# Reading a minibinder interface, swap by swap

A leucine projects from a loop of the target, a bacterial DUF4325 domain-containing protein, and meets the first two helices of an 82-residue minibinder. All structures and binding effects described here are computed, not measured.

Target: MKSKTIIIANDYTDTPAGRYKTDGSYSGERFREEFLYPALQDNDEVNVDLNGALGFGSSFLEEAFGGLIREKGMPLADIKGKLKIVSSRALYNKRIWSYLEKAQAEKSKVW

Starting binder: SEEELAAILEKQKEELLLKIEQAMEEAILLNLRPGVDMSEIMGELQSLISAVEAFPAPSAELDEFKRELGELIRRVRIARAQ

Structure prediction before any mutation:
Amino acid sequence: MKSKTIIIANDYTDTPAGRYKTDGSYSGERFREEFLYPALQDNDEVNVDLNGALGFGSSFLEEAFGGLIREKGMPLADIKGKLKIVSSRALYNKRIWSYLEKAQAEKSKVW
Amino acid sequence: SEEELAAILEKQKEELLLKIEQAMEEAILLNLRPGVDMSEIMGELQSLISAVEAFPAPSAELDEFKRELGELIRRVRIARAQ
């Protein structure tokens, strides 16, 4: 089993903010493209540690995580099998999985 | 019931924390502008997040947190307009 830990506060920034690369240097889009998605492709398990950062806004989290489904096309089942969120604040874990569920629901709408 | 009260408290805390985190995100982005220093406001928002998460129930303290957030949002809006 191949595992990787991304400590956002150390490996990226302790002040994450913004949705798109054009919003700022440490956006959710850039985190997804440069850190999160490559790690998920290369590993069986990816631990994303949110501790130590000042905080995470909804734009950042929805783009970084919801964008795995919306922009990169990963099925939610594959993400559930690989991704673990490490946070002392339970609210972030709840929000991230809510964004992933919402993104999958929108993708899965078939009329 | 105790379960109903706990659910109400959890929802109220989550809604408040969401608003604080949105204000924090705006402050962080403003702090990237040349000549803008949001570090004091960011520190106060961080302290507010910690206080809200530590608080166990709806009370007068929750109303105080909402009032403090309102003042911080006003300061962020003033900084944005400059």

Each candidate makes swaps in the parent sequence, the best binder so far.

## 1. p.Glu14Asp and p.Leu18Val

On binder helix 1, Glu14 forms a salt bridge with target Lys94, and Leu18 rests against target Arg95. What does shortening both do?

Prediction: Computed affinity rises sharply, and this becomes the parent sequence. Asp14 keeps the bridge and adds target Leu91, Val18 retains Arg95, and binder Gln22 reaches target Ser58. Together, the shorter side chains may let the helix settle closer.

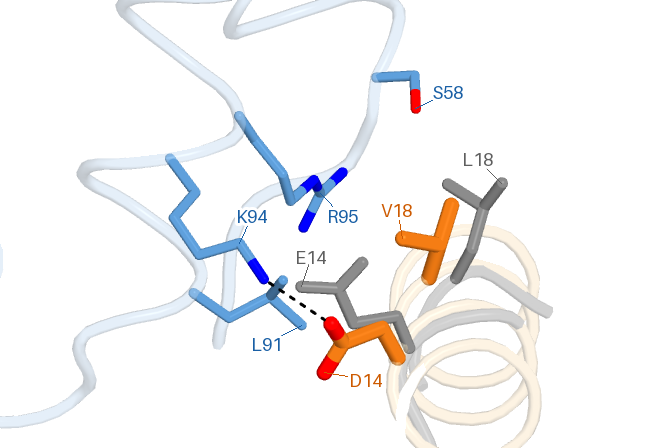
Swaps p.Glu14Asp and p.Leu18Val, old side chains gray and new orange, with target Ser58, Leu91, Lys94 and Arg95 blue. Here and below, any dashes link polar atoms that lie close in one sampled model; the discussion ignores those that don't recur across predictions.

## 2. p.Gln22Asp

Gln22, on helix 1, hydrogen-bonds to the side chain and backbone of target Ser58. How does a shorter acid compare?

Prediction: This candidate is predicted to bind much more tightly and is carried forward. Asp22 preserves those bonds and pairs with target Arg95, suggesting that a compact, negative acceptor suits this spot.

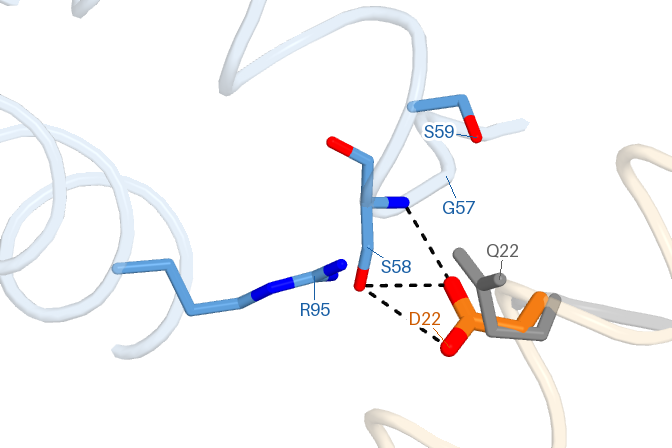
Swap p.Gln22Asp with target Ser58 and Arg95.

## 3. p.Glu21Asp and p.Ser47Glu

Helix 1's Glu21 bonds to the target's Arg89, Tyr92 and Phe56 backbone, while helix 2's Ser47 has no steady partner. Do these swaps matter?

Prediction: Modelled affinity hardly moves, so the parent sequence stays. Asp21 trades the backbone bond for a bridge to target Arg95, Glu47 remains unengaged, and binder Ile28 leaves target Leu54. Gains and losses may cancel.

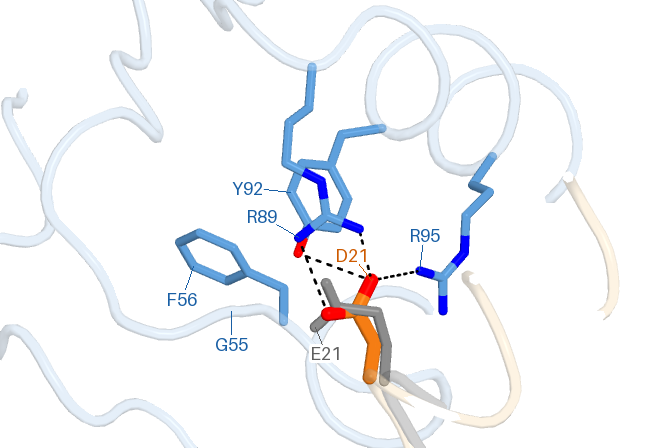
Swap p.Glu21Asp with target Phe56, Arg89, Tyr92 and Arg95.

## 4. p.Glu25Arg and p.Ile49Glu

Glu25, on helix 1, hydrogen-bonds to the target backbone at Gly18, Ser59 and Phe60. Ile49, on helix 2, grazes target Arg89. What follows when both change charge?

Prediction: The candidate is far inferior by the score, with no reliable bound arrangement. Backbone amides probably suit a carboxylate better than a bulky cation, though neither swap is isolated.

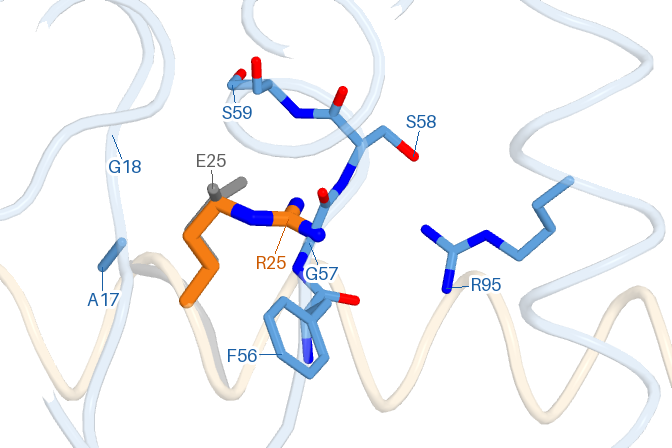
Swap p.Glu25Arg, overlaid on the parent's pose, with target Gly18 and Ser59.

## 5. p.Asp14Lys and p.Glu25Ser

Binder Asp14 pairs with target Lys94, and Glu25 bonds to the target backbone. What if both acids go?

Prediction: Expected affinity falls steeply. Lys14 still touches target Leu91 but puts positive charge beside Lys94, while Ser25 only brushes target Ala17, Gly18 and Gly57. Repulsion and lost hydrogen bonds could both contribute.

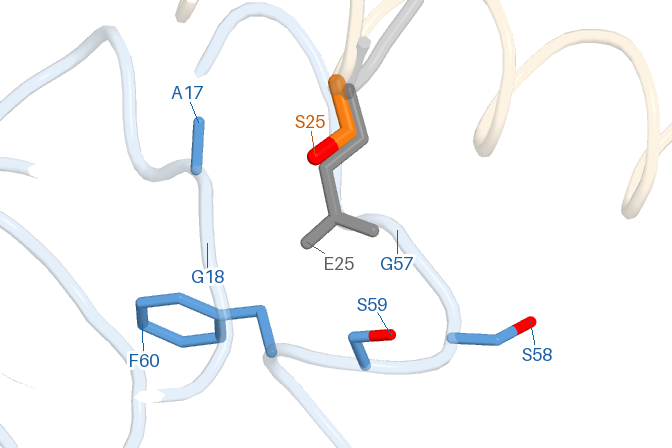
Swap p.Glu25Ser with target Ala17, Gly18 and Gly57.

## 6. p.Val18Leu and p.Asp22Tyr

Val18 and Asp22 both meet target Arg95, and Asp22 also bonds to target Ser58. How do larger side chains fare?

Prediction: Much weaker binding is expected, and the binder's placement becomes uncertain. Tyrosine may crowd Ser58, although restoring leucine could also cost something.

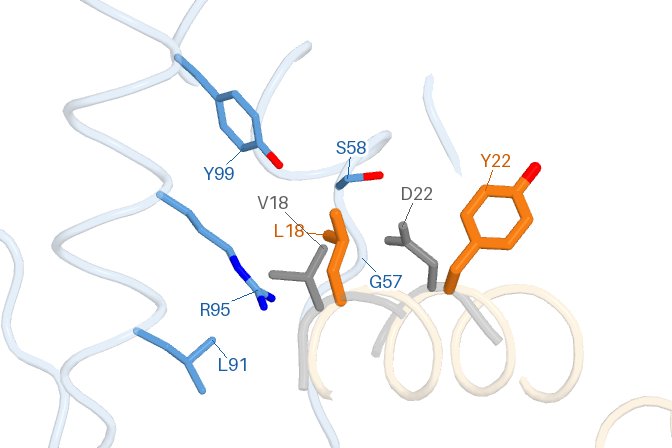
Swaps p.Val18Leu and p.Asp22Tyr with target Ser58 and Arg95.

## 7. p.Asp22Leu and p.Glu25Gln

Asp22 and Glu25 hydrogen-bond along the target from Ser58 to Phe60. What do neutral replacements bring?

Prediction: Computed affinity drops a long way, leaving no dependable model of the complex. Leucine's side chain cannot hydrogen-bond and glutamine lacks the charge, so either might be responsible.

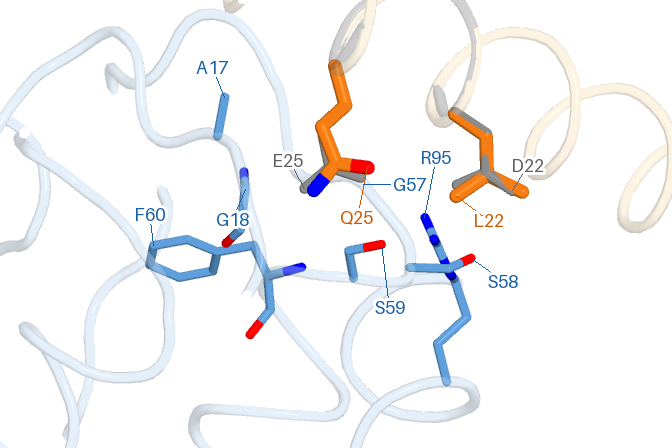
Swaps p.Asp22Leu and p.Glu25Gln, overlaid on the parent's pose, with target Ser58, Ser59 and Phe60.

## 8. p.Asp14Glu and p.Asp22Thr

Binder Asp14 contacts target Leu91 and Lys94, while Asp22 holds target Ser58 and Arg95. What if one lengthens and the other turns neutral?

Prediction: The pair is predicted to bind far more weakly. Glu14 keeps its partners, but Thr22 disengages and binder Glu25 loses target Ser59, pointing toward position 22.

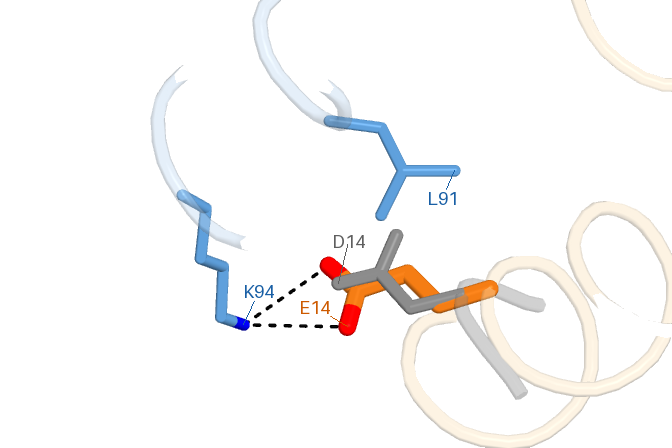
Swap p.Asp14Glu with target Leu91 and Lys94.

## 9. p.Asp22Thr

What happens when only Asp22, the partner of target Ser58 and Arg95, changes?

Prediction: Modelled affinity again falls sharply. Thr22 makes no lasting contact, and Glu25 again loses target Ser59. This swap alone is enough, perhaps because a branched, neutral side chain cannot reproduce aspartate's bonding geometry.

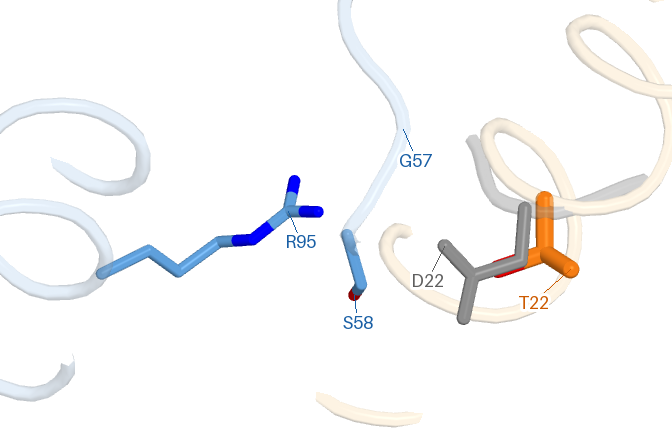
Swap p.Asp22Thr with target Gly57, Ser58 and Arg95.

## 10. p.Ile28Thr

Ile28, on helix 1, lies against target Thr15, Ala17 and Leu54. How does a smaller, polar residue do?

Prediction: It is about level by the score and is not kept. Thr28 retains only Ala17. Target Arg89 switches from binder Glu21 and Glu53 to helix 3's Glu64 and Phe65, and binder Glu68 reaches Leu54, possibly compensating.

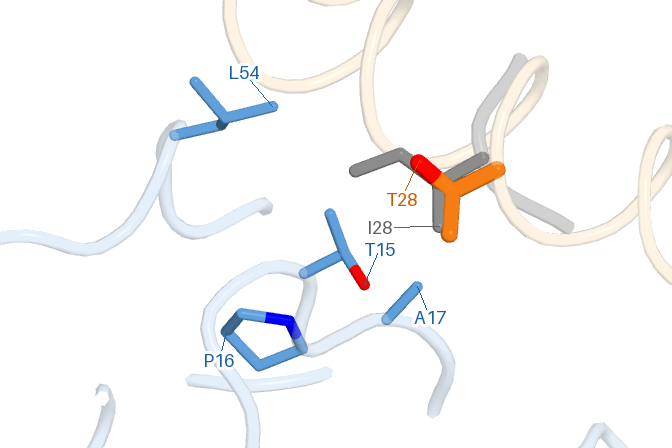
Swap p.Ile28Thr with target Thr15, Ala17 and Leu54.

## 11. p.Met42Val and p.Glu53Asp

On helix 2, Met42 skims target Leu54 and Glu53 bridges to target Arg89. What does trimming them do?

Prediction: Computed affinity falls. Neither new residue holds the target, plausibly for lack of reach. Helix 3 picks up Arg89 and Leu54, but binder Asp14, Glu21 and Ile28 shed contacts.

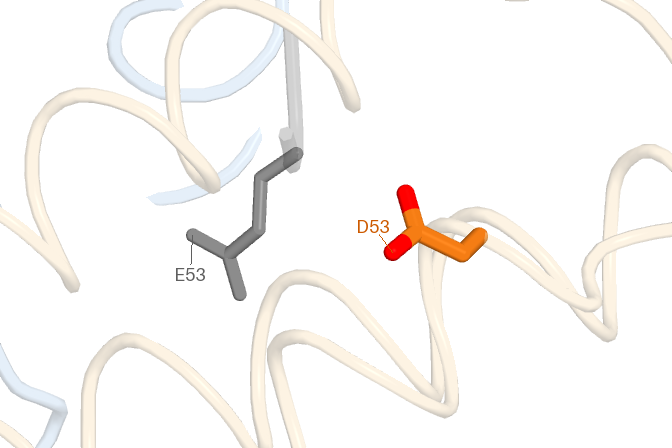
Swap p.Glu53Asp, with the old binder overlaid on the new pose.

## 12. p.Glu21Asp and p.Phe65Ala

Glu21 engages target Phe56, Arg89 and Tyr92, whereas Phe65, on helix 3, has no stable target contact. What if both shrink?

Prediction: Much tighter binding is predicted, making this the parent sequence. Asp21 sits against Phe56, hydrogen-bonds to Tyr92 and bridges to target Arg95, while Ala65 grazes Arg89. Binder Glu68 takes over Arg89 from Glu53 and, with Glu71, meets target Leu54 as Ile28 leaves it. Since p.Glu21Asp brought no gain in candidate 3, removing the ring may help helix 3 approach, alone or in concert with Asp21.

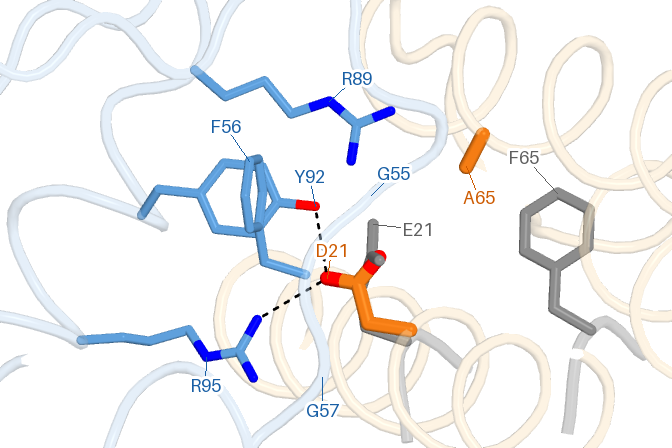
Swaps p.Glu21Asp and p.Phe65Ala with target Phe56, Arg89, Tyr92 and Arg95.

## 13. p.Glu25Leu and p.Ala65Asp

Glu25 bonds to the target backbone, and Ala65 lightly touches target Arg89. What comes of removing one acid and adding another?

Prediction: By the score, the result is far inferior, and the binder cannot be placed with confidence. Losing Glu25's hydrogen bonds to a branched hydrocarbon is a likely cause, though Asp65 may contribute.

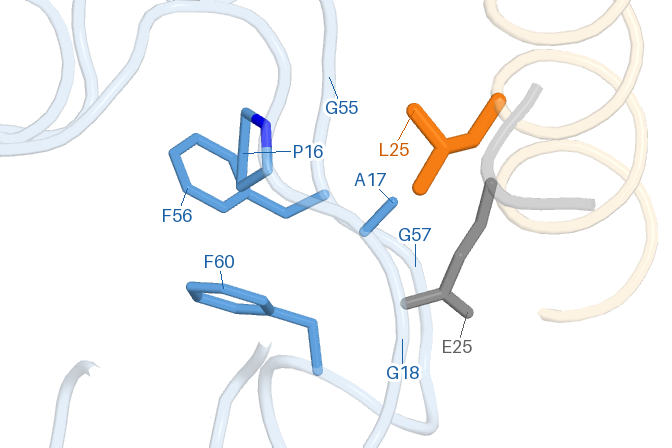
Swap p.Glu25Leu with target Ala17, Gly18 and Phe60.

## 14. p.Val18Glu and p.Asp21Ile

Val18 leans on target Arg95, while Asp21 bonds to it and to target Tyr92. Can the acidic and hydrophobic positions trade places?

Prediction: This candidate is expected to bind much more weakly. Glu18 touches target Leu91 and Arg95 without a salt bridge, and Ile21 meets target Phe56, Gly57 and Tyr92 without hydrogen bonding. The acid's location seems to matter.

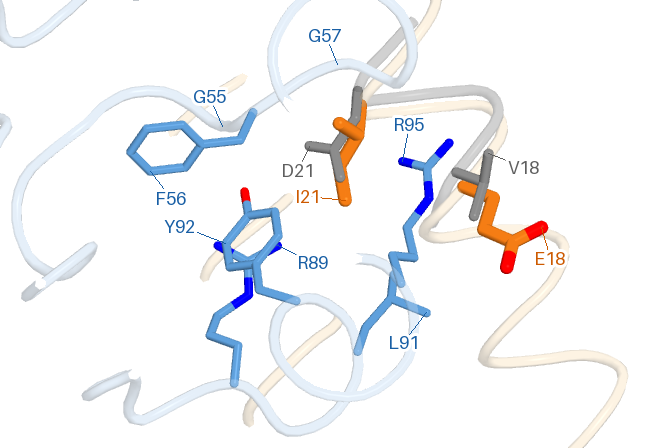
Swaps p.Val18Glu and p.Asp21Ile with target Phe56, Leu91, Tyr92 and Arg95.

## 15. p.Glu25Ser and p.Glu68Met

Glu25 holds the target backbone, and Glu68 contacts target Leu54 and Arg89. What does neutralizing both do?

Prediction: Modelled affinity is essentially unchanged, and the parent sequence stands. Ser25 scarcely reaches the target, Met68 keeps only Leu54, and binder Glu61 gains backbone bonds to target Ala90 and Leu91. These may offset the losses, provided position 25 is small enough to avoid clashes.

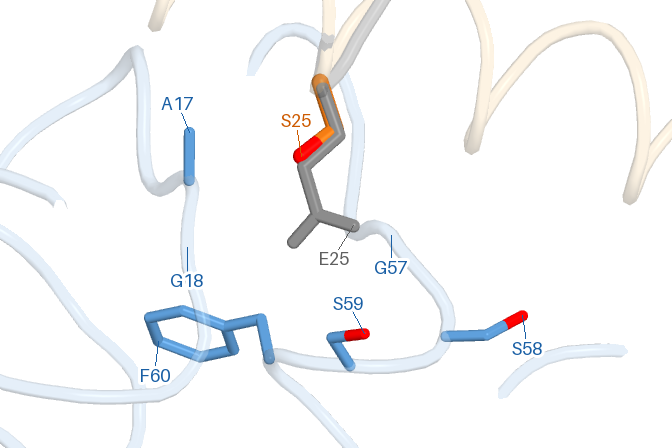
Swap p.Glu25Ser with target Gly18, Ser59 and Phe60.

## 16. p.Leu32Lys and p.Leu72Tyr

Helix 1's Leu32 brushes target Asp23 and Gly24, and helix 3's Leu72 touches target Leu54. Does replacing them matter?

Prediction: Expected affinity stays about the same, so neither swap is kept. Lys32 finds no steady partner. Tyr72 adds target Thr15 while binder Met24 loses Leu54, perhaps an even exchange.

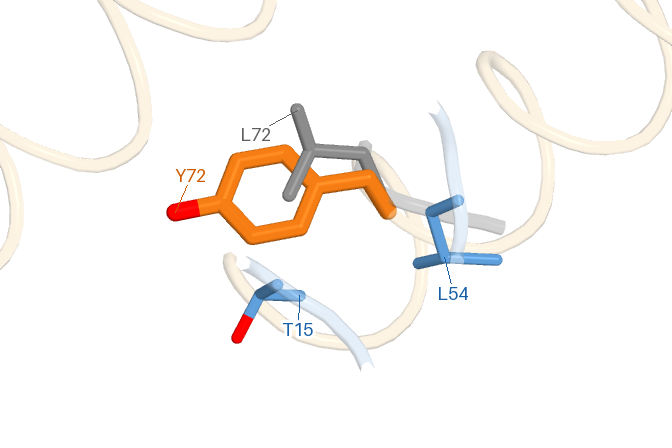
Swap p.Leu72Tyr with target Thr15 and Leu54.

## 17. p.Glu25Ile

Besides its backbone bonds, Glu25 nestles against target Ala17, Gly57 and Ser59. Can isoleucine fill that space?

Prediction: Computed affinity plunges, and no trustworthy binding position emerges. This lone swap suggests that a branched, nonpolar group fits poorly among backbone amides, where a small serine can sometimes pass.

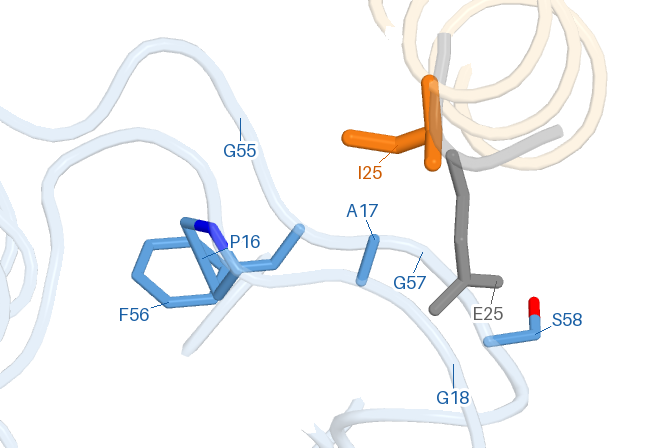
Swap p.Glu25Ile with target Ala17, Gly18 and Gly57.

## 18. p.Asp22Lys and p.Glu64Tyr

Asp22 bonds to target Ser58, and helix 3's Glu64 just reaches target Arg89. How do a base and an aromatic ring compare?

Prediction: Far weaker binding is predicted. Tyr64 and binder Glu61 engage Arg89, but Lys22 detaches, Asp21 loses target Phe56, and Glu25 loses target Ser59. Disruption along helix 1 probably outweighs the additions.

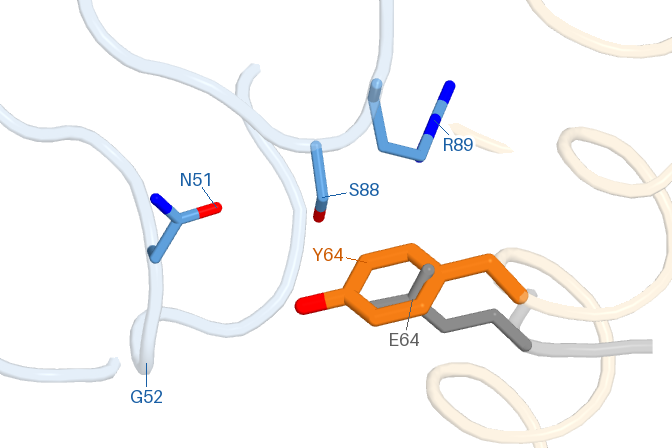
Swap p.Glu64Tyr with target Ser88 and Arg89.

## What the predictions favor

Candidate 12 is the overall best, far superior to the start by the score. It carries p.Glu14Asp, p.Leu18Val, p.Glu21Asp, p.Gln22Asp and p.Phe65Ala.

Final binder: SEEELAAILEKQKDELLVKIDDAMEEAILLNLRPGVDMSEIMGELQSLISAVEAFPAPSAELDEAKRELGELIRRVRIARAQ

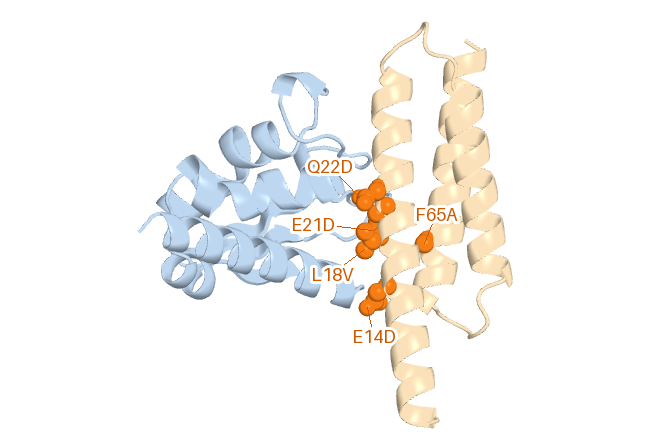
The final complex, target pale blue and binder pale orange, with side chains that differ from the start as orange spheres.

The predictions favor precisely placed acids on binder helix 1: Asp21 for target Tyr92 and Arg95, Asp22 for target Ser58, and Glu25 for the target backbone at Gly18, Ser59 and Phe60. Nearby, binder Asp14, Leu17 and a compact Val18 cover target Leu91 and Arg95.

On helix 3, a small residue at 65, together with Asp21, appears to help Glu68 reach target Arg89. Binder Met24, Glu68, Glu71, Leu72 and Arg75 surround target Leu54, with some latitude at 68 and 72.

Avoid threonine at binder position 22 and isoleucine at 25, each costly alone in the models. Paired swaps also argue, less directly, against bulky or positive residues at either position, lysine at 14, a nonpolar residue at 21, and shortening 42 and 53 together.